Target, an HPt domain-containing protein from Rhodobacterales: MTALTKHVDIAIRGVRDRFLDRLGERCLEIETLMLAVDDRRPEQRLIKEIAMRAHKTAGISPTLGFKDLGEIALRVESRLSDYVSAGDWPACRQMIEELLDQMEAALDQTL

Starting minibinder: SRGMKLLRALNERFIARLRKRPSEKAVRHLINYLRKVAKEEGLTPEETEEIKRELMELVEEVFKEQ

The predicted pose of the binder on its target:
């Protein structure tokens, strides 16, 4: 490994570490938003807050080696963008739970 | 209080997920997050320590099961 390659690897590791720290917090922010949602009358404002966090998770995840996480995050963002009414919410909640599972899996892989 | 209810509900969801996938790093993230939310919700230091103690008792049970 050349000196230049080593410097690039160190820089990428730094970006990955900062991403994972934010991912841990983002996971808990989504959990908090899920608790705030009234399942009988889900507020679109809260759904948009979850979608935004899925969007941010999806953005750099594949580049950092978290392809499965990136895929579920994109699916969640897309599903929430298509949200129409309270009847959609159970399916959305299921996909968000899958996203949360993958976020925790990503955090565990970097022990 | 409303803040105590929120943090207890968050702990409950977190523990359910921790049982599926134990992770010490995830616990560290939750503890840091609880401090942030406790401050935002105006919890007293005593209330904050109570929530943390409740969490750590559950965390210890999860890791004993491993």
């Amino acid at each position: 490994m050349t000196a230049l390659t080593k410097h690039v690897d160190i820089a990428i590791r730094g970006v990955r570490d900062r991403f994972l720290d934010r991912l841990g917090e983002r996971c808990l922010e989504i959990e908090t938003l899920m608790l705030a949602v009234d399942d009988r009358r889900p507020e679109q404002r809260l759904i948009k807050e979850i979608a935004m966090r899925a969007h941010k998770t999806a953005g750099i995840s594949p580049t950092l080696g978290f392809k499965d996480l990136g895929e579920i995050a994109l699916r969640v963002e897309s599903r929430l963008s298509d949200y129409v009414s309270a009847g959609d919410w159970p399916a959305c909640r299921q996909m968000i739970e899958e996203l949360l599972d993958q976020m925790e899996a990503a955090l565990d892989q970097t022990l | 209080s409303r803040g105590m209810k929120l943090l207890r509900a968050l702990n409950e969801r977190f523990i359910a997920r921790l049982r599926k996938r134990p992770s010490e790093k995830a616990v560290r993230h939750l503890i840091n997050y609880l401090r942030k939310v406790a401050k935002e919700e105006g919890l007293t230091p005593e209330e904050t320590e109570e929530i943390k103690r409740e969490l750590m008792e559950l965390v210890e049970e999860v890791f004993k099961e491993q």

All structures and binding effects described here are computed predictions, not experimental measurements.

## Design 1: both helices

What happens if the binder's alanine 9 is changed to methionine, lysine 25 to histidine and histidine 29 to isoleucine?

Prediction: The design is a poorer predicted binder than the start. Originally, Ala9 rests against target Leu35, Lys25 hydrogen-bonds to target Thr110 and touches Leu111, and His29 lies against target Asp21 and Gly24. The mutant cannot be placed reliably, and no single mutation can be blamed.

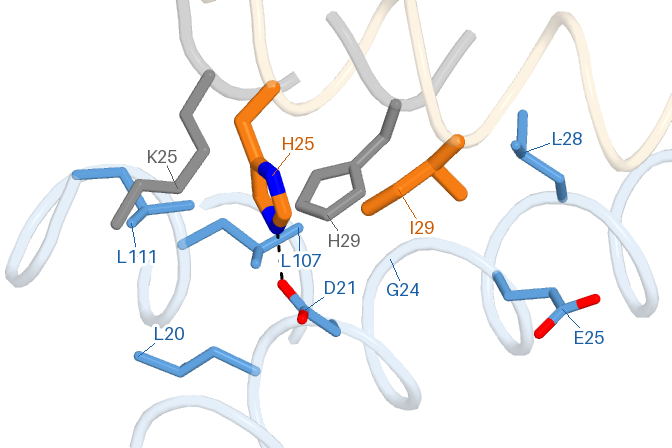
Histidine 29 to isoleucine and lysine 25 to histidine, with old side chains gray, new ones orange, and target residues including Asp21 and Leu111 blue. Throughout, dashed lines are the polar contacts of just the one model drawn; only those that persist from model to model count as bonds in the text.

## Design 2: position 29

What about histidine 29 to tyrosine alone?

Prediction: It comes out behind the start. The larger ring may fit poorly where histidine meets target Asp21 and Gly24, though there is no dependable model of its contacts.

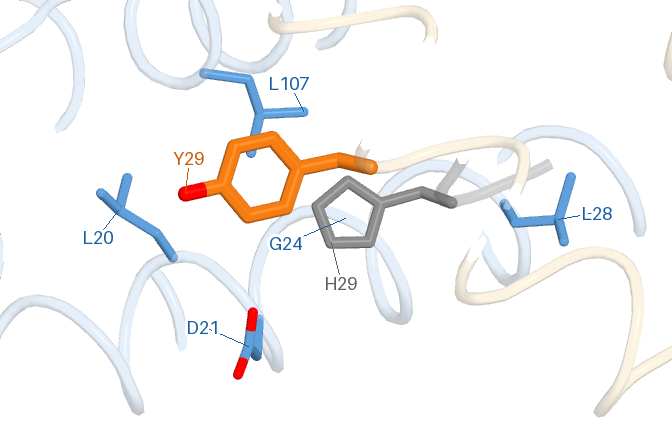
Histidine 29 to tyrosine, with target Asp21, Gly24 and Leu28.

## Design 3: positions 11, 30 and 32

How do asparagine 11 to serine, leucine 30 to phenylalanine and asparagine 32 to glutamate fare together?

Prediction: They make a poorer predicted binder than the start. Neither asparagine has a lasting target contact, whereas Leu30 sits against target Leu28. That casts suspicion on the phenylalanine, but the mutations are combined and their placement is uncertain.

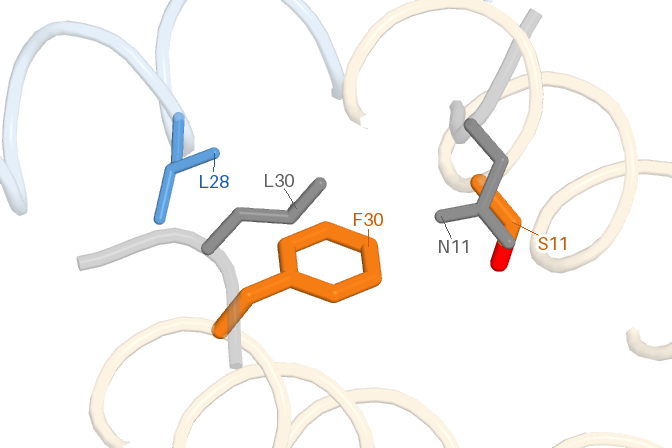
Leucine 30 to phenylalanine and asparagine 11 to serine, with target Leu28.

## Design 4: position 10

What does leucine 10 to asparagine do in the first helix?

Prediction: This design falls behind the start. Leu10 makes a hydrophobic contact with target Leu35, for which a polar amide is probably a poor substitute. No clear bound arrangement emerges.

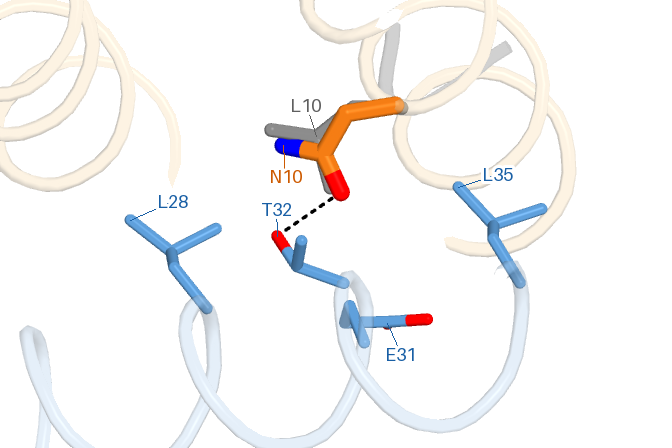
Leucine 10 to asparagine, with target Glu31, Thr32 and Leu35.

## Design 5: positions 2 and 26

What follows from arginine 2 to glutamate and alanine 26 to lysine?

Prediction: The design is a better predicted binder and becomes the running best. Position 2 has no steady target contact before or after. Ala26 has none either, but Lys26 reaches from the second helix to form a salt bridge with target Glu104, and binder Ser23 gains a hydrogen bond to target Asp108. Positive charge beside this acidic patch is the likely explanation, although the lysine is not tested alone.

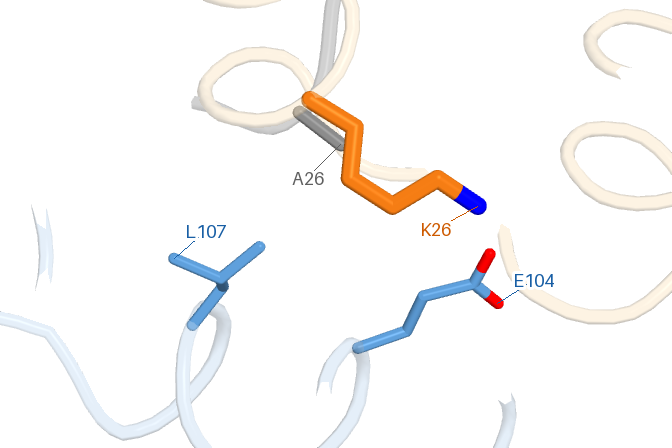
Alanine 26 to lysine, with target Glu104 and Leu107.

## Design 6: position 17

How does arginine 17 to isoleucine compare?

Prediction: It comes out far behind the running best. From the first helix, Arg17 forms salt bridges with target Glu31, Glu97, Asp101 and Glu104. Isoleucine has neither the charge nor the reach for these, which may be why the mutant finds no convincing placement.

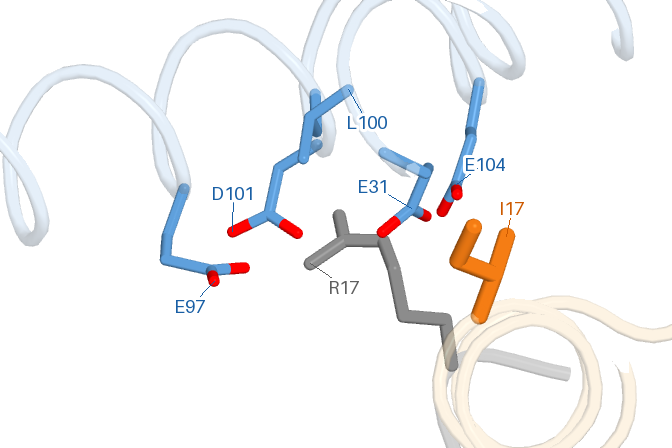
Arginine 17 to isoleucine, overlaid on the earlier design's pose, with target Glu31, Glu97, Asp101 and Glu104.

## Design 7: positions 26 and 29

What if lysine 26 is changed to asparagine and histidine 29 to serine?

Prediction: The result is a much poorer predicted binder. In the running best, Lys26 pairs with target Glu104, and His29 touches target Asp21, Gly24 and Leu107. Shorter, neutral side chains plausibly give up both footholds, but the new complex is too uncertain to confirm this.

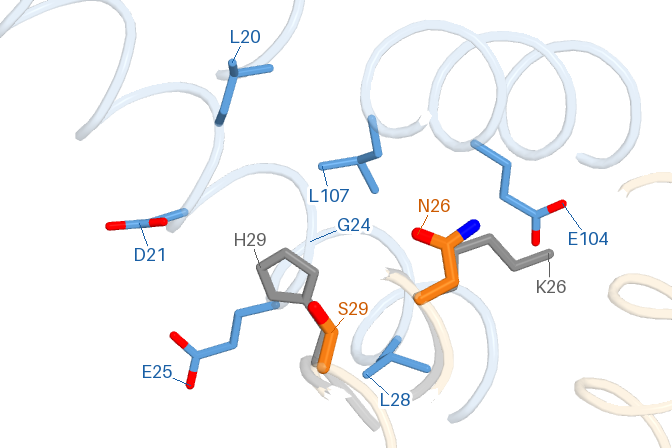
Histidine 29 to serine and lysine 26 to asparagine, with target Asp21, Gly24 and Glu104.

## Design 8: position 6

What is the effect of leucine 6 to alanine?

Prediction: The design comes out ahead and becomes the running best. Leu6, in the first helix, only grazes target Thr32, and alanine makes no lasting contact. Elsewhere, binder Lys26 replaces Arg17 in a salt bridge to target Glu31, and binder Arg13 settles against that glutamate. Binder Lys25 gains a hydrogen bond to the backbone of target Leu107, while binder Tyr33 leaves target Glu25. The benefit therefore seems indirect.

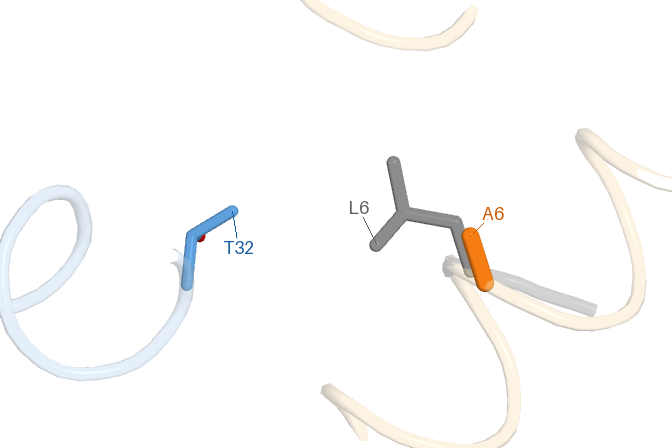
Leucine 6 to alanine, with target Thr32.

## Design 9: position 30

How does leucine 30 to phenylalanine fare on its own?

Prediction: It lands far behind the running best. Both side chains contact target Leu28, but binder Leu10 and Lys26 lose target Glu31 as binder Arg17 regains it, and binder Lys25 loses its hydrogen bond to the target backbone. The bulkier ring may unsettle the surrounding fit.

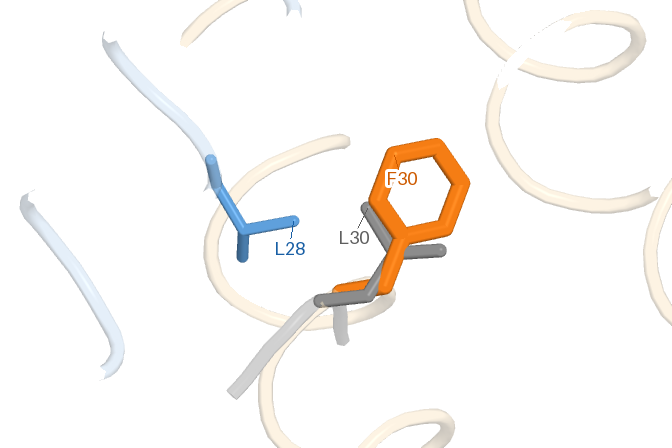
Leucine 30 to phenylalanine, with target Leu28.

## Design 10: position 29

And histidine 29 to isoleucine by itself?

Prediction: This is a poorer predicted binder. The side chain stays on target Gly24 and exchanges Asp21 for Glu25. Binder Arg17 trades a salt bridge with target Glu97 for one with Glu31, and binder Lys20 loses its bridge to target Asp101, which may contribute to the decline.

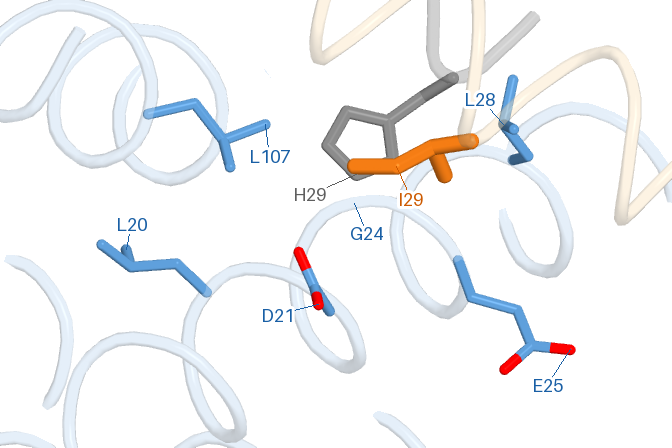
Histidine 29 to isoleucine, with target Asp21, Gly24 and Glu25.

## Design 11: positions 6, 29 and 33

What comes of combining alanine 6 to leucine, histidine 29 to isoleucine and tyrosine 33 to histidine?

Prediction: The design comes out far ahead, and all three mutations enter the running best. The binder shifts on the target. Where Ala6 has no steady partner, Leu6 nestles against target Thr32, Leu35 and Ala36. Position 29 moves from target Asp21 and Gly24 to Glu25. His33 keeps tyrosine's contacts with target Leu28 and Glu29 and its hydrogen bond to Thr32, adding another to the Leu28 backbone. Binder Arg17 regains its bridge to target Glu31 while losing those to Glu97 and Asp101.

The smaller ring at 33 may permit a seating in which Leu6 becomes useful. Since the earlier single mutations favor neither Leu6 nor Ile29, context appears to matter, and the credit belongs to the combination.

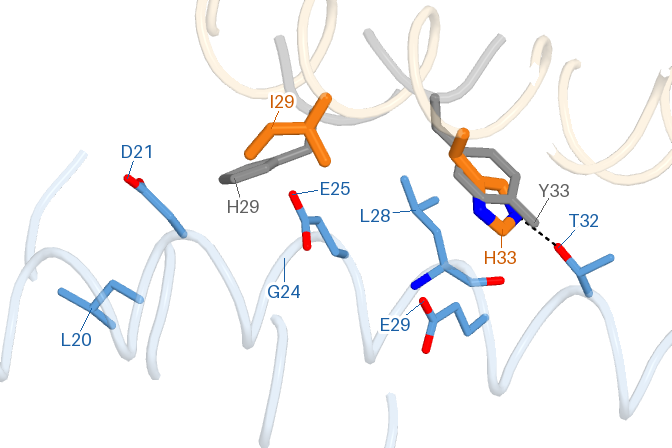
Tyrosine 33 to histidine and histidine 29 to isoleucine, with target Glu25, Leu28, Glu29 and Thr32.

## Design 12: positions 10, 29 and 30

What happens with leucine 10 to lysine, isoleucine 29 to glutamate and leucine 30 to lysine?

Prediction: They give a much poorer predicted binder. Charges replace the hydrophobic side chains lying against target Glu31 and Leu35, Glu25, and Leu28, respectively. Burying charge is probably costly, and the new glutamate may repel target Glu25, though no reliable structure is available to check.

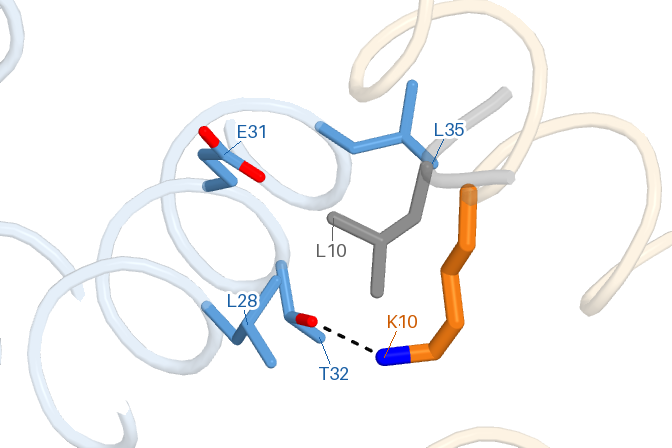
Leucine 10 to lysine, with target Glu31 and Leu35.

## Design 13: positions 10, 29 and 33

How about leucine 10 to glutamate, isoleucine 29 to valine and histidine 33 to arginine?

Prediction: This design trails the running best. The binder shifts, taking position 10 from target Glu31 and Leu35 to a hydrogen bond with Thr32, and position 29 from target Glu25 to Gly24 and Leu28. Arg33 retains target Leu28 and Thr32 but lacks histidine's backbone hydrogen bond. Binder Arg13 and Phe14 gain contacts, apparently too little to offset Leu6 leaving target Thr32, Leu35 and Ala36.

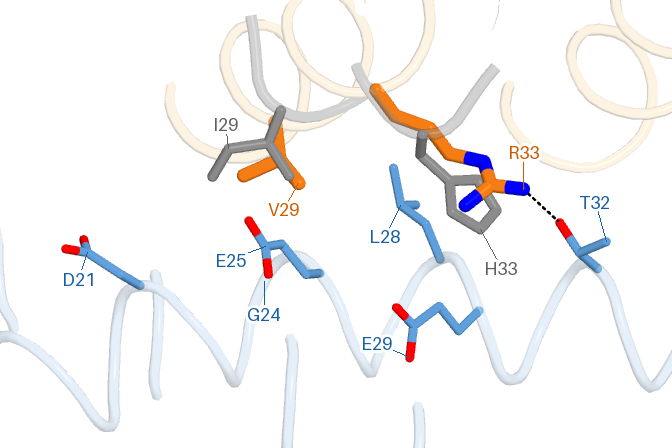
Histidine 33 to arginine and isoleucine 29 to valine, with target Gly24, Leu28 and Thr32.

## Design 14: position 17

What does arginine 17 to histidine do?

Prediction: It puts the design far behind. Histidine still touches target Glu104, but arginine's salt bridges to target Glu31 and Glu104 disappear. Histidine is shorter and mostly neutral, so the result suggests that contact alone is insufficient here.

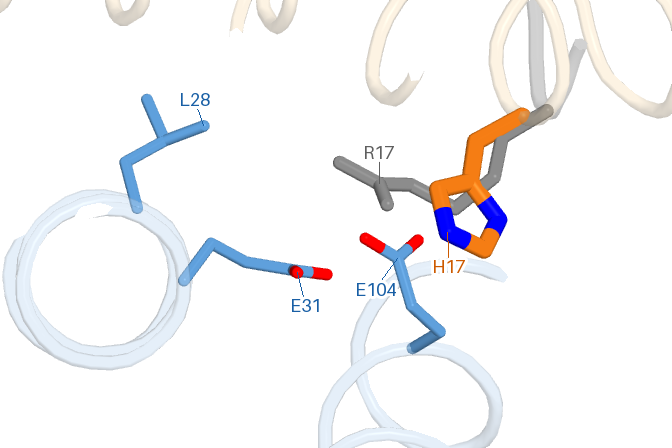
Arginine 17 to histidine, with target Glu31 and Glu104.

## Design 15: positions 17, 26 and 37

Where do arginine 17 to glutamine, lysine 26 to methionine and valine 37 to leucine lead?

Prediction: The design is a far poorer predicted binder. In the running best, Arg17 bridges to target Glu31 and Glu104, Lys26 bridges to target Glu104 and Asp108, and Val37 touches target Thr32. Losing both charges is a likely cause, but with the complex unresolved, the larger side chain at 37 cannot be excluded.

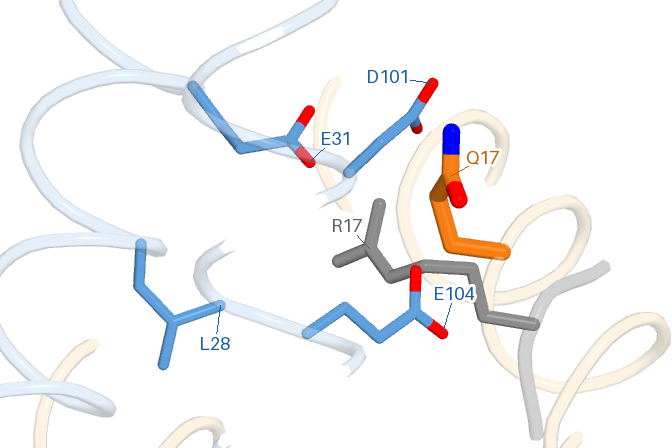
Arginine 17 to glutamine, with target Glu31, Asp101 and Glu104.

## Design 16: position 6

What is the effect of leucine 6 to glutamate?

Prediction: The design comes out far behind. Glutamate keeps none of leucine's contacts with target Thr32, Leu35 and Ala36, presumably because this largely nonpolar patch is ill suited to a charge. The binder shifts, and although Arg17 recovers target Glu97 and Asp101, binder Lys26, Ile29 and His33 all lose interactions.

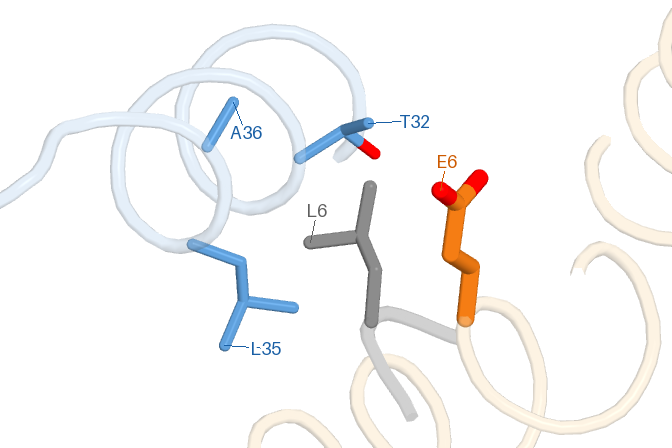
Leucine 6 to glutamate, with target Thr32, Leu35 and Ala36.

## What the predictions favor

The overall best is design 11, a far better predicted binder than the start. It carries arginine 2 to glutamate, alanine 26 to lysine, histidine 29 to isoleucine and tyrosine 33 to histidine, with Leu6 restored.

Its sequence: SEGMKLLRALNERFIARLRKRPSEKKVRILINHLRKVAKEEGLTPEETEEIKRELMELVEEVFKEQ

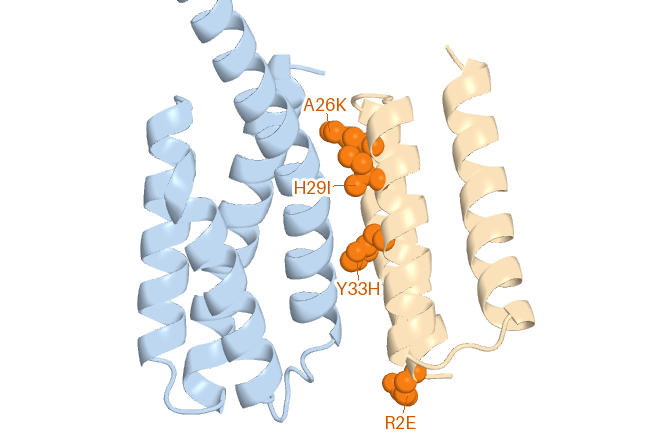
The final complex, with the target pale blue, the binder pale orange and side chains that differ from the start as orange spheres.

The predictions favor long, positive side chains facing the target's acidic residues. Binder Arg17, between target Glu31 and Glu104, has the clearest support, followed by Lys26, beside target Glu104 and Asp108. Binder Arg13, Arg21 and Lys25 add further salt bridges.

They also favor aliphatic side chains along the target helix running from Glu25 to Ala36: binder Leu6 and Leu10 around target Leu35, and binder Leu30 on target Leu28. A compact, hydrogen-bonding histidine at binder position 33 is favored in combination with Leu6 and Ile29.

The changes to avoid in the binder, according to the predictions, are removing the charge at 17, enlarging Leu30 to phenylalanine, and placing polar or charged side chains at 10, or glutamate at 6 once that position lies against the target.